Mutating a minibinder against a LysR-family helix-turn-helix protein

The target was a regulatory helix-turn-helix protein of the LysR family from Alphaproteobacteria, possibly just one domain of it. The site spanned its N-terminal segment and first helix, part of a later helix, and the strands and loops that follow.

Target sequence: MKLSHRQIEAFRAIIESGSVTAAAELLFLTQPSVSRLLADLEAELGFALFARIGRSLTPTPEADAC

Starting binder, 88 residues with three helices: PPPPLGPPQNPEEAEEAEEAAEAAAEELRRRGGRRFIARLAAADAAAGLRWVRRVMRRVRENASSFESPEDFRYFMDFLRDMERRLAQ

Predicted structure:
Amino acid sequence: MKLSHRQIEAFRAIIESGSVTAAAELLFLTQPSVSRLLADLEAELGFALFARIGRSLTPTPEADAC
Amino acid sequence: PPPPLGPPQNPEEAEEAEEAAEAAAEELRRRGGRRFIARLAAADAAAGLRWVRRVMRRVRENASSFESPEDFRYFMDFLRDMERRLAQ
């Protein structure tokens, strides 16, 4: 599996907009497409980049989760 | 102009959609992730900085997994910009 330019763009759009919905609008993609790009990126990096809180995504907290 | 709605049906539509996506990516690069960084700084800048550095470490560890070295540098440049803004 390879990390693609599209996956990086999905990450940036989420950062800029704060949500998958808004990122999909910025990229002219569907929400499932953006979610898939993000999930593939997270799988390749080996950790989740964002936690879902309601409809929003936030950065995953560090090792304080326990 | 915005790209065509829906999936492309032919090579020209695919090229137009790709151009629109590149233009949107360029606009996002110019903004530098300002809104997300502002929210991190407001809530907990030190935690945001640790998060960005964790992402950078994982991206660096996976440098060989990128389709091209340019994609790796692109990602790292964006992350370094976020780091610098959070460190200010």

All structures and binding effects described here came from computation, not from measurement. Each variant was built on, and compared with, the current lead, which at first was the starting binder.

1. N62→L/F78→Y changed two binder helices. N62, in helix 2, had packed against target L45, and F78, in helix 3, against target F11, R12 and I15. The sequence containing both mutations was predicted to bind more tightly and became the current lead. L62 reached target L3 as well as L45, while Y78 kept the ring contacts and added a hydrogen bond to target E16. Nearby, binder R58 gained a hydrogen bond to the target E44 backbone, though binder L28 and R54 lost some contacts. Leucine plausibly suited the two target leucines, and the hydroxyl suited the carboxylate, but neither mutation was tested alone.

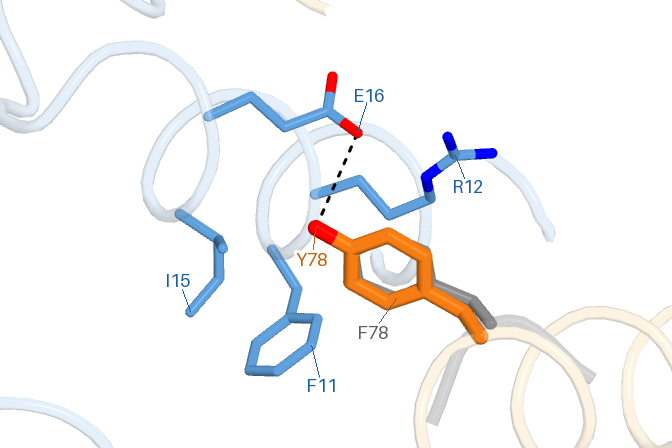
F78→Y beside target F11, R12, I15 and E16, with the old side chain in gray, the new one in orange and target residues in blue. In every panel, a dashed line is a polar contact in that particular model; the discussion ignores those that don't recur across predictions.

2. A24→V enlarged a helix 1 residue that had no steady target contact. As a variant of the current lead, it was predicted to be about as effective a binder and was not kept. V24 did pack against target L26, but this small hydrophobic contact apparently added little.

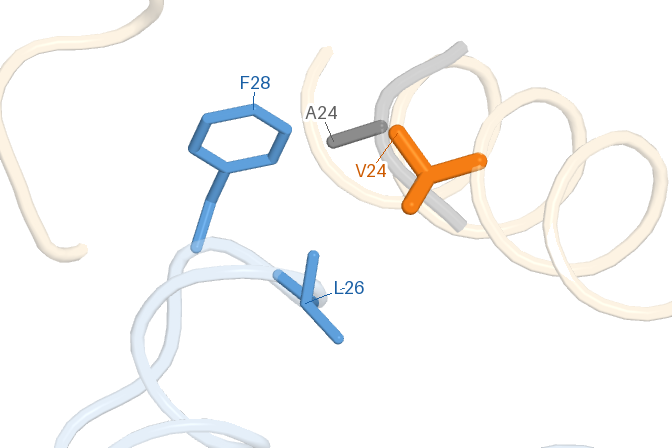
A24→V near target L26 and F28, with the old binder laid onto the new pose.

3. L40→Q/W51→R replaced two hydrophobic residues. L40, in helix 1, had no steady contact in this comparison. W51, in helix 2, had packed against target F11 and L49 and hydrogen-bonded to the L49 backbone. The variant showed essentially unchanged predicted binding, so the current lead stayed. Q40 made no steady contact, and R51 bonded to the target T60 backbone instead. The pose shifted, and binder F36 and Y78 lost their packing on target I15. The new arrangement may have compensated for the losses.

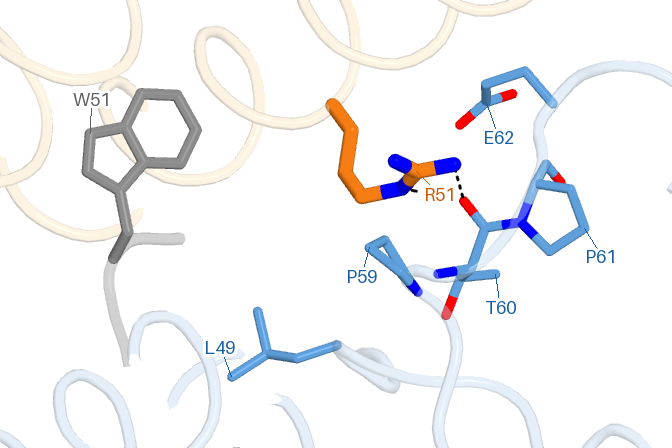
W51→R near target L49, P59, T60, P61 and E62, with the old binder laid onto the new pose.

4. P2→L altered the binder's N-terminal loop, where the proline had no steady target contact. The variant kept about the same predicted affinity and was not carried forward. Leucine found no steady partner either, as might be expected away from the interface.

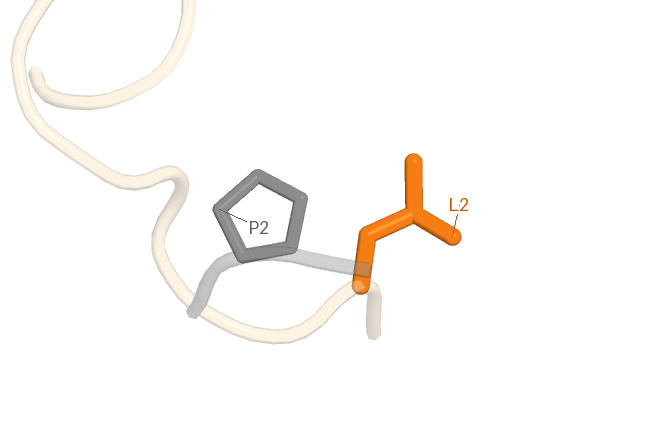
P2→L with the old binder laid onto the new pose and no target residue close enough to draw.

5. L28→R put a positive charge in helix 1, where leucine had only grazed target E16, S17 and L26. The prediction was that this made a tighter binder, and it became the current lead. R28 merely brushed target E16, and binder Y78 lost its packing on target I15, so the contacts did not explain the gain. Longer-range attraction to E16, or replacing a poorly buried leucine, might have helped.

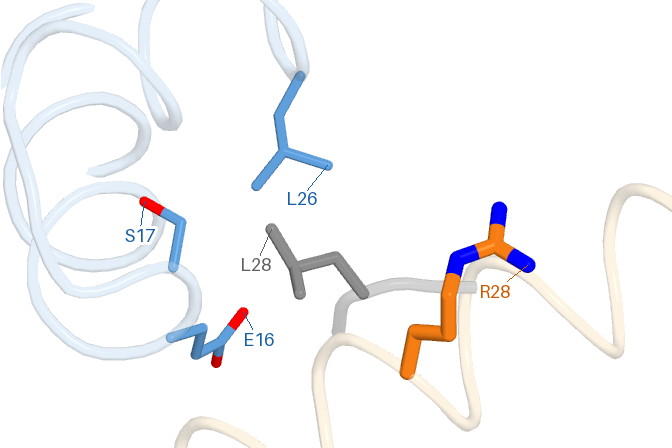
L28→R near target E16, S17 and L26.

6. R39→F/M82→K removed one positive charge and added another. R39, in helix 1, had lightly touched target L57, and M82, in helix 3, had packed against target I15. The sequence containing this pair was predicted to bind far more loosely and was dropped. F39 packed against target T58, K82 formed a salt bridge with target E16, and binder W51 gained packing on target I15 and F50. Trading methionine's hydrophobic contact for a charge beside I15 may have been costly, although the phenylalanine could also have been responsible.

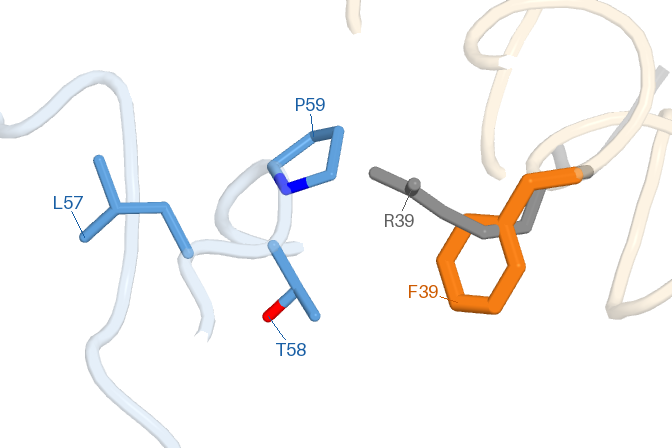
R39→F near target L57, T58 and P59.

7. G33→V/E67→P changed helix 1 and the loop between helices 2 and 3. G33 had just brushed target E16. E67 had packed against target K2 and S4 and shared a backbone hydrogen bond with target L3. This variant of the current lead was a weaker binder in the prediction and was set aside. V33 packed against target E16 and P67 against target L3 and S4, but the backbone bond disappeared. Proline has no amide hydrogen to donate, which offered one explanation. A branched valine in place of glycine could also have strained the helix.

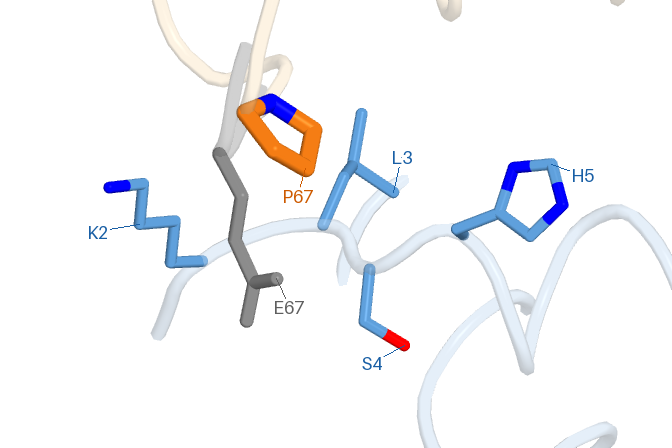
E67→P beside target K2, L3, S4 and H5.

8. S65→N/Y78→F changed the end of helix 2 and restored the original phenylalanine in helix 3. S65 had shared a backbone hydrogen bond with target L3, while Y78 had packed against target F11, R12 and E16 and hydrogen-bonded to E16. The variant showed poorer predicted binding and was not kept. N65 retained the L3 bond and added one to the target M1 backbone. F78 packed against target F11, R12 and I15 but could not bond to E16. Losing the hydroxyl was a plausible cause, though it was not separated from the asparagine's effect.

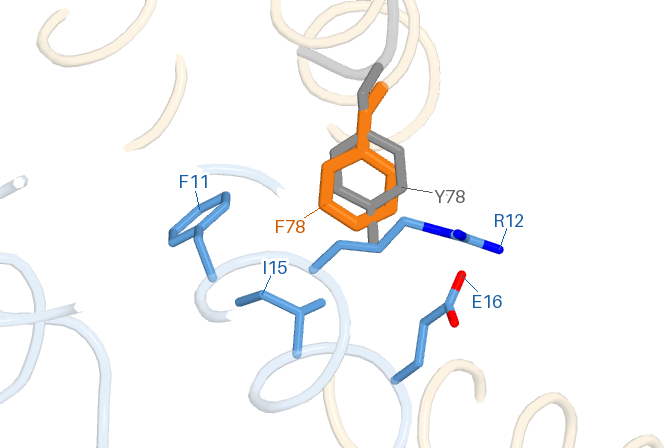
Y78→F beside target F11, R12, I15 and E16.

9. R85→E reversed a charge in helix 3, at a position with no steady target contact. The variant lost predicted affinity, leaving the current lead in place. E85 made no steady contact either, so direct interactions gave no explanation. Longer-range electrostatics or the binder's own stability may have been involved.

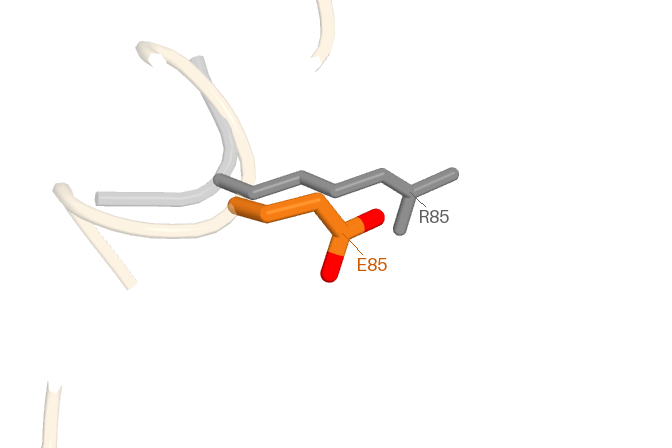
R85→E, with no target residue close enough to draw.

10. R39→E reversed a charge in helix 1, where arginine had only skimmed target L57. The model suggested a binder neither tighter nor looser than the current lead, which stayed. E39 had no steady target contact. The arginine therefore seemed dispensable, and its removal alone was unlikely to account for variant 6.

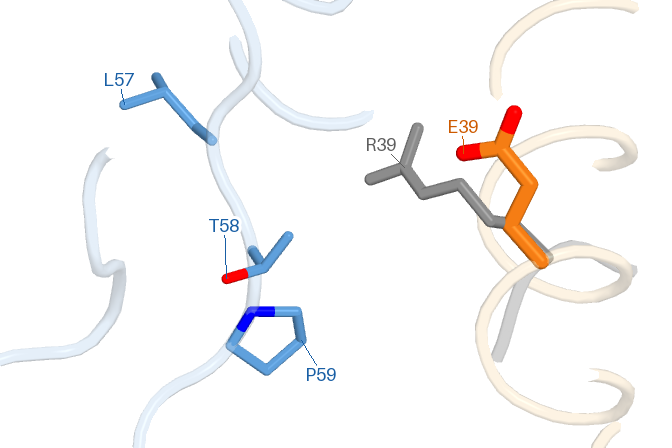
R39→E near target L57, T58 and P59.

11. R54→A trimmed a helix 2 side chain that had packed against target F47. The sequence containing it was predicted to bind with much the same tightness and was not adopted. A54 hardly reached F47. Binder V55 and R58 also covered that ring in the current lead, which may have made the arginine's contribution redundant.

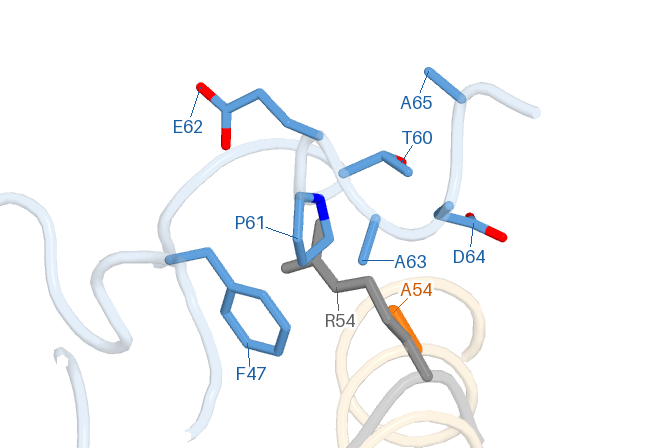
R54→A near target F47 and the stretch from T60 to A65.

12. E67→T returned to the loop residue that packed against target K2 and S4 and paired with the target L3 backbone. As a variant of the current lead, it was predicted to be an equally effective binder and was not kept. T67 lost the packing but preserved the backbone pairing and added a side-chain hydrogen bond to the L3 backbone. The main chain probably mattered more here than the glutamate, consistent with variant 7.

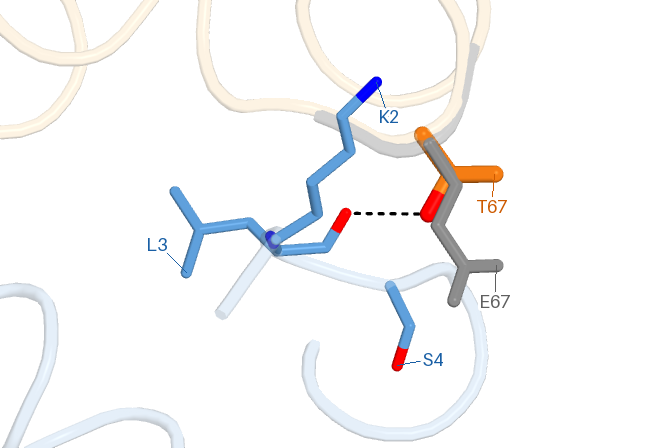
E67→T beside target K2, L3 and S4.

13. R29→Q neutralized a helix 1 residue that had packed against target E16 and L26 and formed a salt bridge with E16, while lying near the like charge of target R12. The variant showed far poorer predicted binding and was discarded. Q29 retained only the packing against E16. The lost salt bridge and L26 contact apparently outweighed any relief from repulsion by R12.

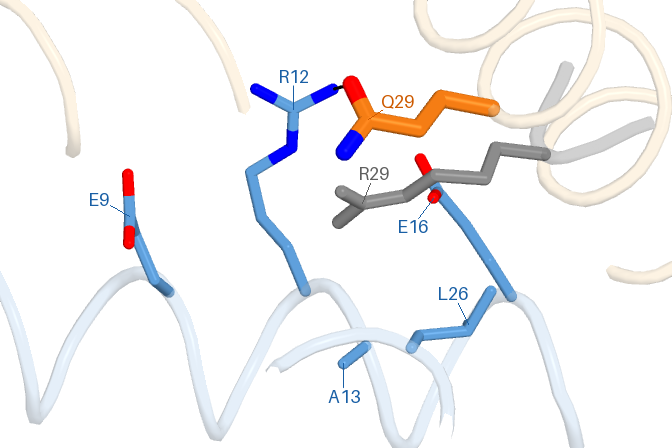
R29→Q near target E9, R12, A13, E16 and L26.

14. F36→N/E67→S introduced two small polar residues. F36, in helix 1, had packed against target I15 and P59, and loop residue E67 had its contacts with target K2, L3 and S4. The variant lost affinity in the prediction and was dropped. N36 only grazed target I15 and G18, and binder R29 stopped packing against target E16. S67 made the same bonds as the tolerated threonine in variant 12. That pointed toward the missing aromatic ring as the cause, although F36→N was never tested alone.

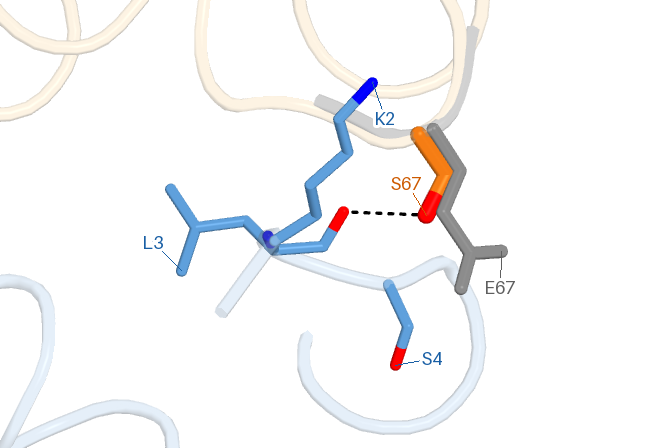
E67→S beside target K2, L3 and S4.

15. A45→P/Y78→F changed helices 2 and 3. A45 had no steady target contact, whereas Y78 had packed against target F11, R12 and E16 and hydrogen-bonded to E16. Together the mutations were predicted to make a much looser binder, and the current lead stayed. P45 made no steady contact, and F78 added packing on target I15 but lost the hydrogen bond. Binder R29 and Y74 also lost packing on target E16 and R12, respectively. Proline may have distorted helix 2, compounding the missing hydroxyl, but their shares could not be separated.

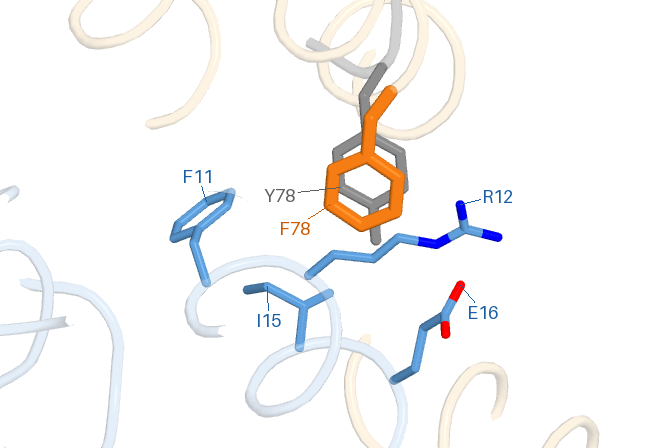
Y78→F among target F11, R12, I15 and E16.

16. Y74→W enlarged a helix 3 aromatic that had packed against target H5, I8 and R12 and hydrogen-bonded to R12. The sequence containing it was predicted to bind more loosely and was not kept. W74 still packed against I8 and R12 but lost H5 and the hydrogen bond, while binder D71 gained contact with target I8. The bulkier indole may have fitted poorly against the target's first helix.

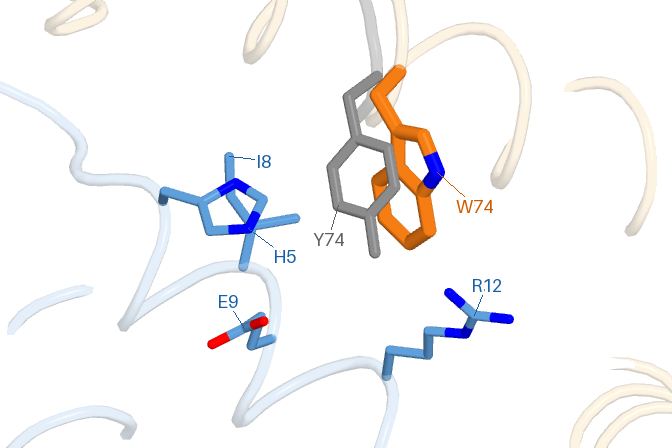
Y74→W beside target H5, I8, E9 and R12.

17. Y74→R replaced the same tyrosine, with its contacts to target H5, I8 and R12, by a flexible, charged residue. This variant was predicted to be about as effective a binder as the current lead, which stayed. R74 only brushed target H5. Since shedding the tyrosine's contacts cost so little, tryptophan's penalty more likely came from its rigid bulk than from the lost hydrogen bond.

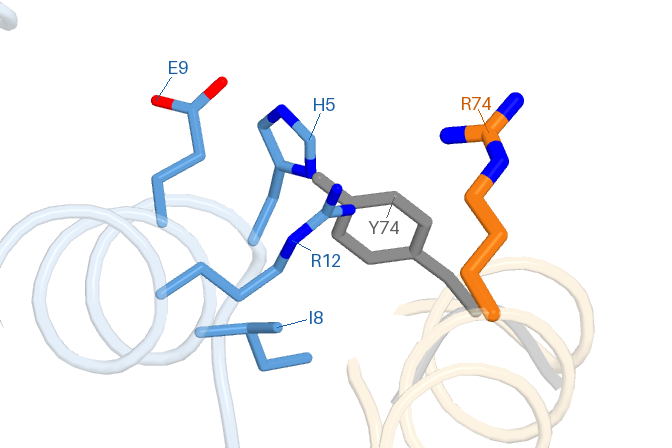
Y74→R beside target H5, I8, E9 and R12.

18. G32→S added a small side chain in helix 1, where glycine had lightly touched target I15 and E16. The variant showed much poorer predicted binding and was discarded. Binder S32 and G33 both gained hydrogen bonds to the target E16 backbone, but binder R29 lost its packing on E16. Even serine may have crowded this spot or disfavored a backbone shape available to glycine, despite the extra bonds.

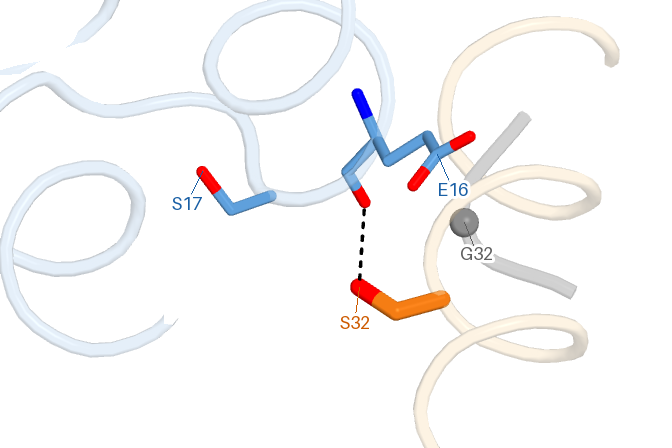
G32→S beside target E16 and S17.

The best design overall was variant 5, carrying L28→R/N62→L/F78→Y. It was predicted to bind far better than the starting binder, with a confidently modelled interface.

Final sequence: PPPPLGPPQNPEEAEEAEEAAEAAAEERRRRGGRRFIARLAAADAAAGLRWVRRVMRRVRELASSFESPEDFRYFMDYLRDMERRLAQ

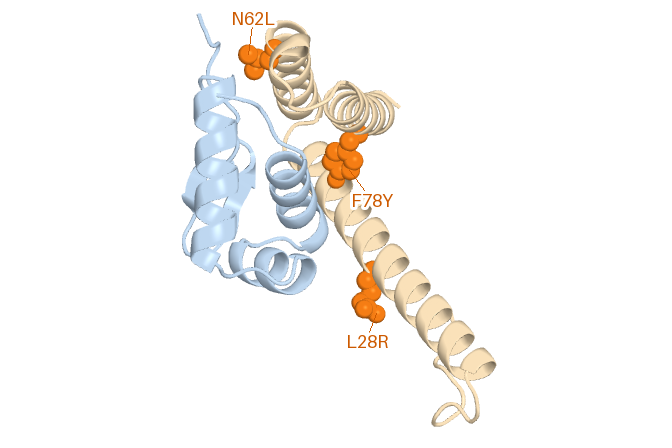
The whole final complex, with the target in pale blue, the binder in pale orange and the side chains that differ from the start as orange spheres.

The predictions favored a hydrophobic core with well-placed polar contacts around it. Binder F36, W51, F75, Y78, L79 and M82 covered the patch formed by target I8, F11, I15, L41 and P59. Binder V55, R58, L62 and F66 extended it across target L3, L45, F47 and L49. Several of these positions were never mutated, and W51 could be replaced in a double mutant with a shifted pose.

Target E16 stood out as the polar anchor. The models clearly favored arginine at binder position 29 for its salt bridge, preferred arginine to leucine at 28, and leaned toward tyrosine at 78, on evidence from paired mutations only. They also favored glycine at 32, arginine over glutamate at 85, and a residue at 67 able to pair with the target L3 backbone. Positions 2, 24, 39 and 54 each accepted a substitution, and 74 accepted arginine.

The predictions argued against serine at 32, glutamine at 29 and tryptophan at 74. Less directly, they argued against proline at 45 or 67 and against polar or charged replacements for F36 and M82. Added hydrogen bonds and salt bridges did not by themselves improve predicted binding, so the safer changes looked to be those that preserved the core packing and the arrangement around target E16.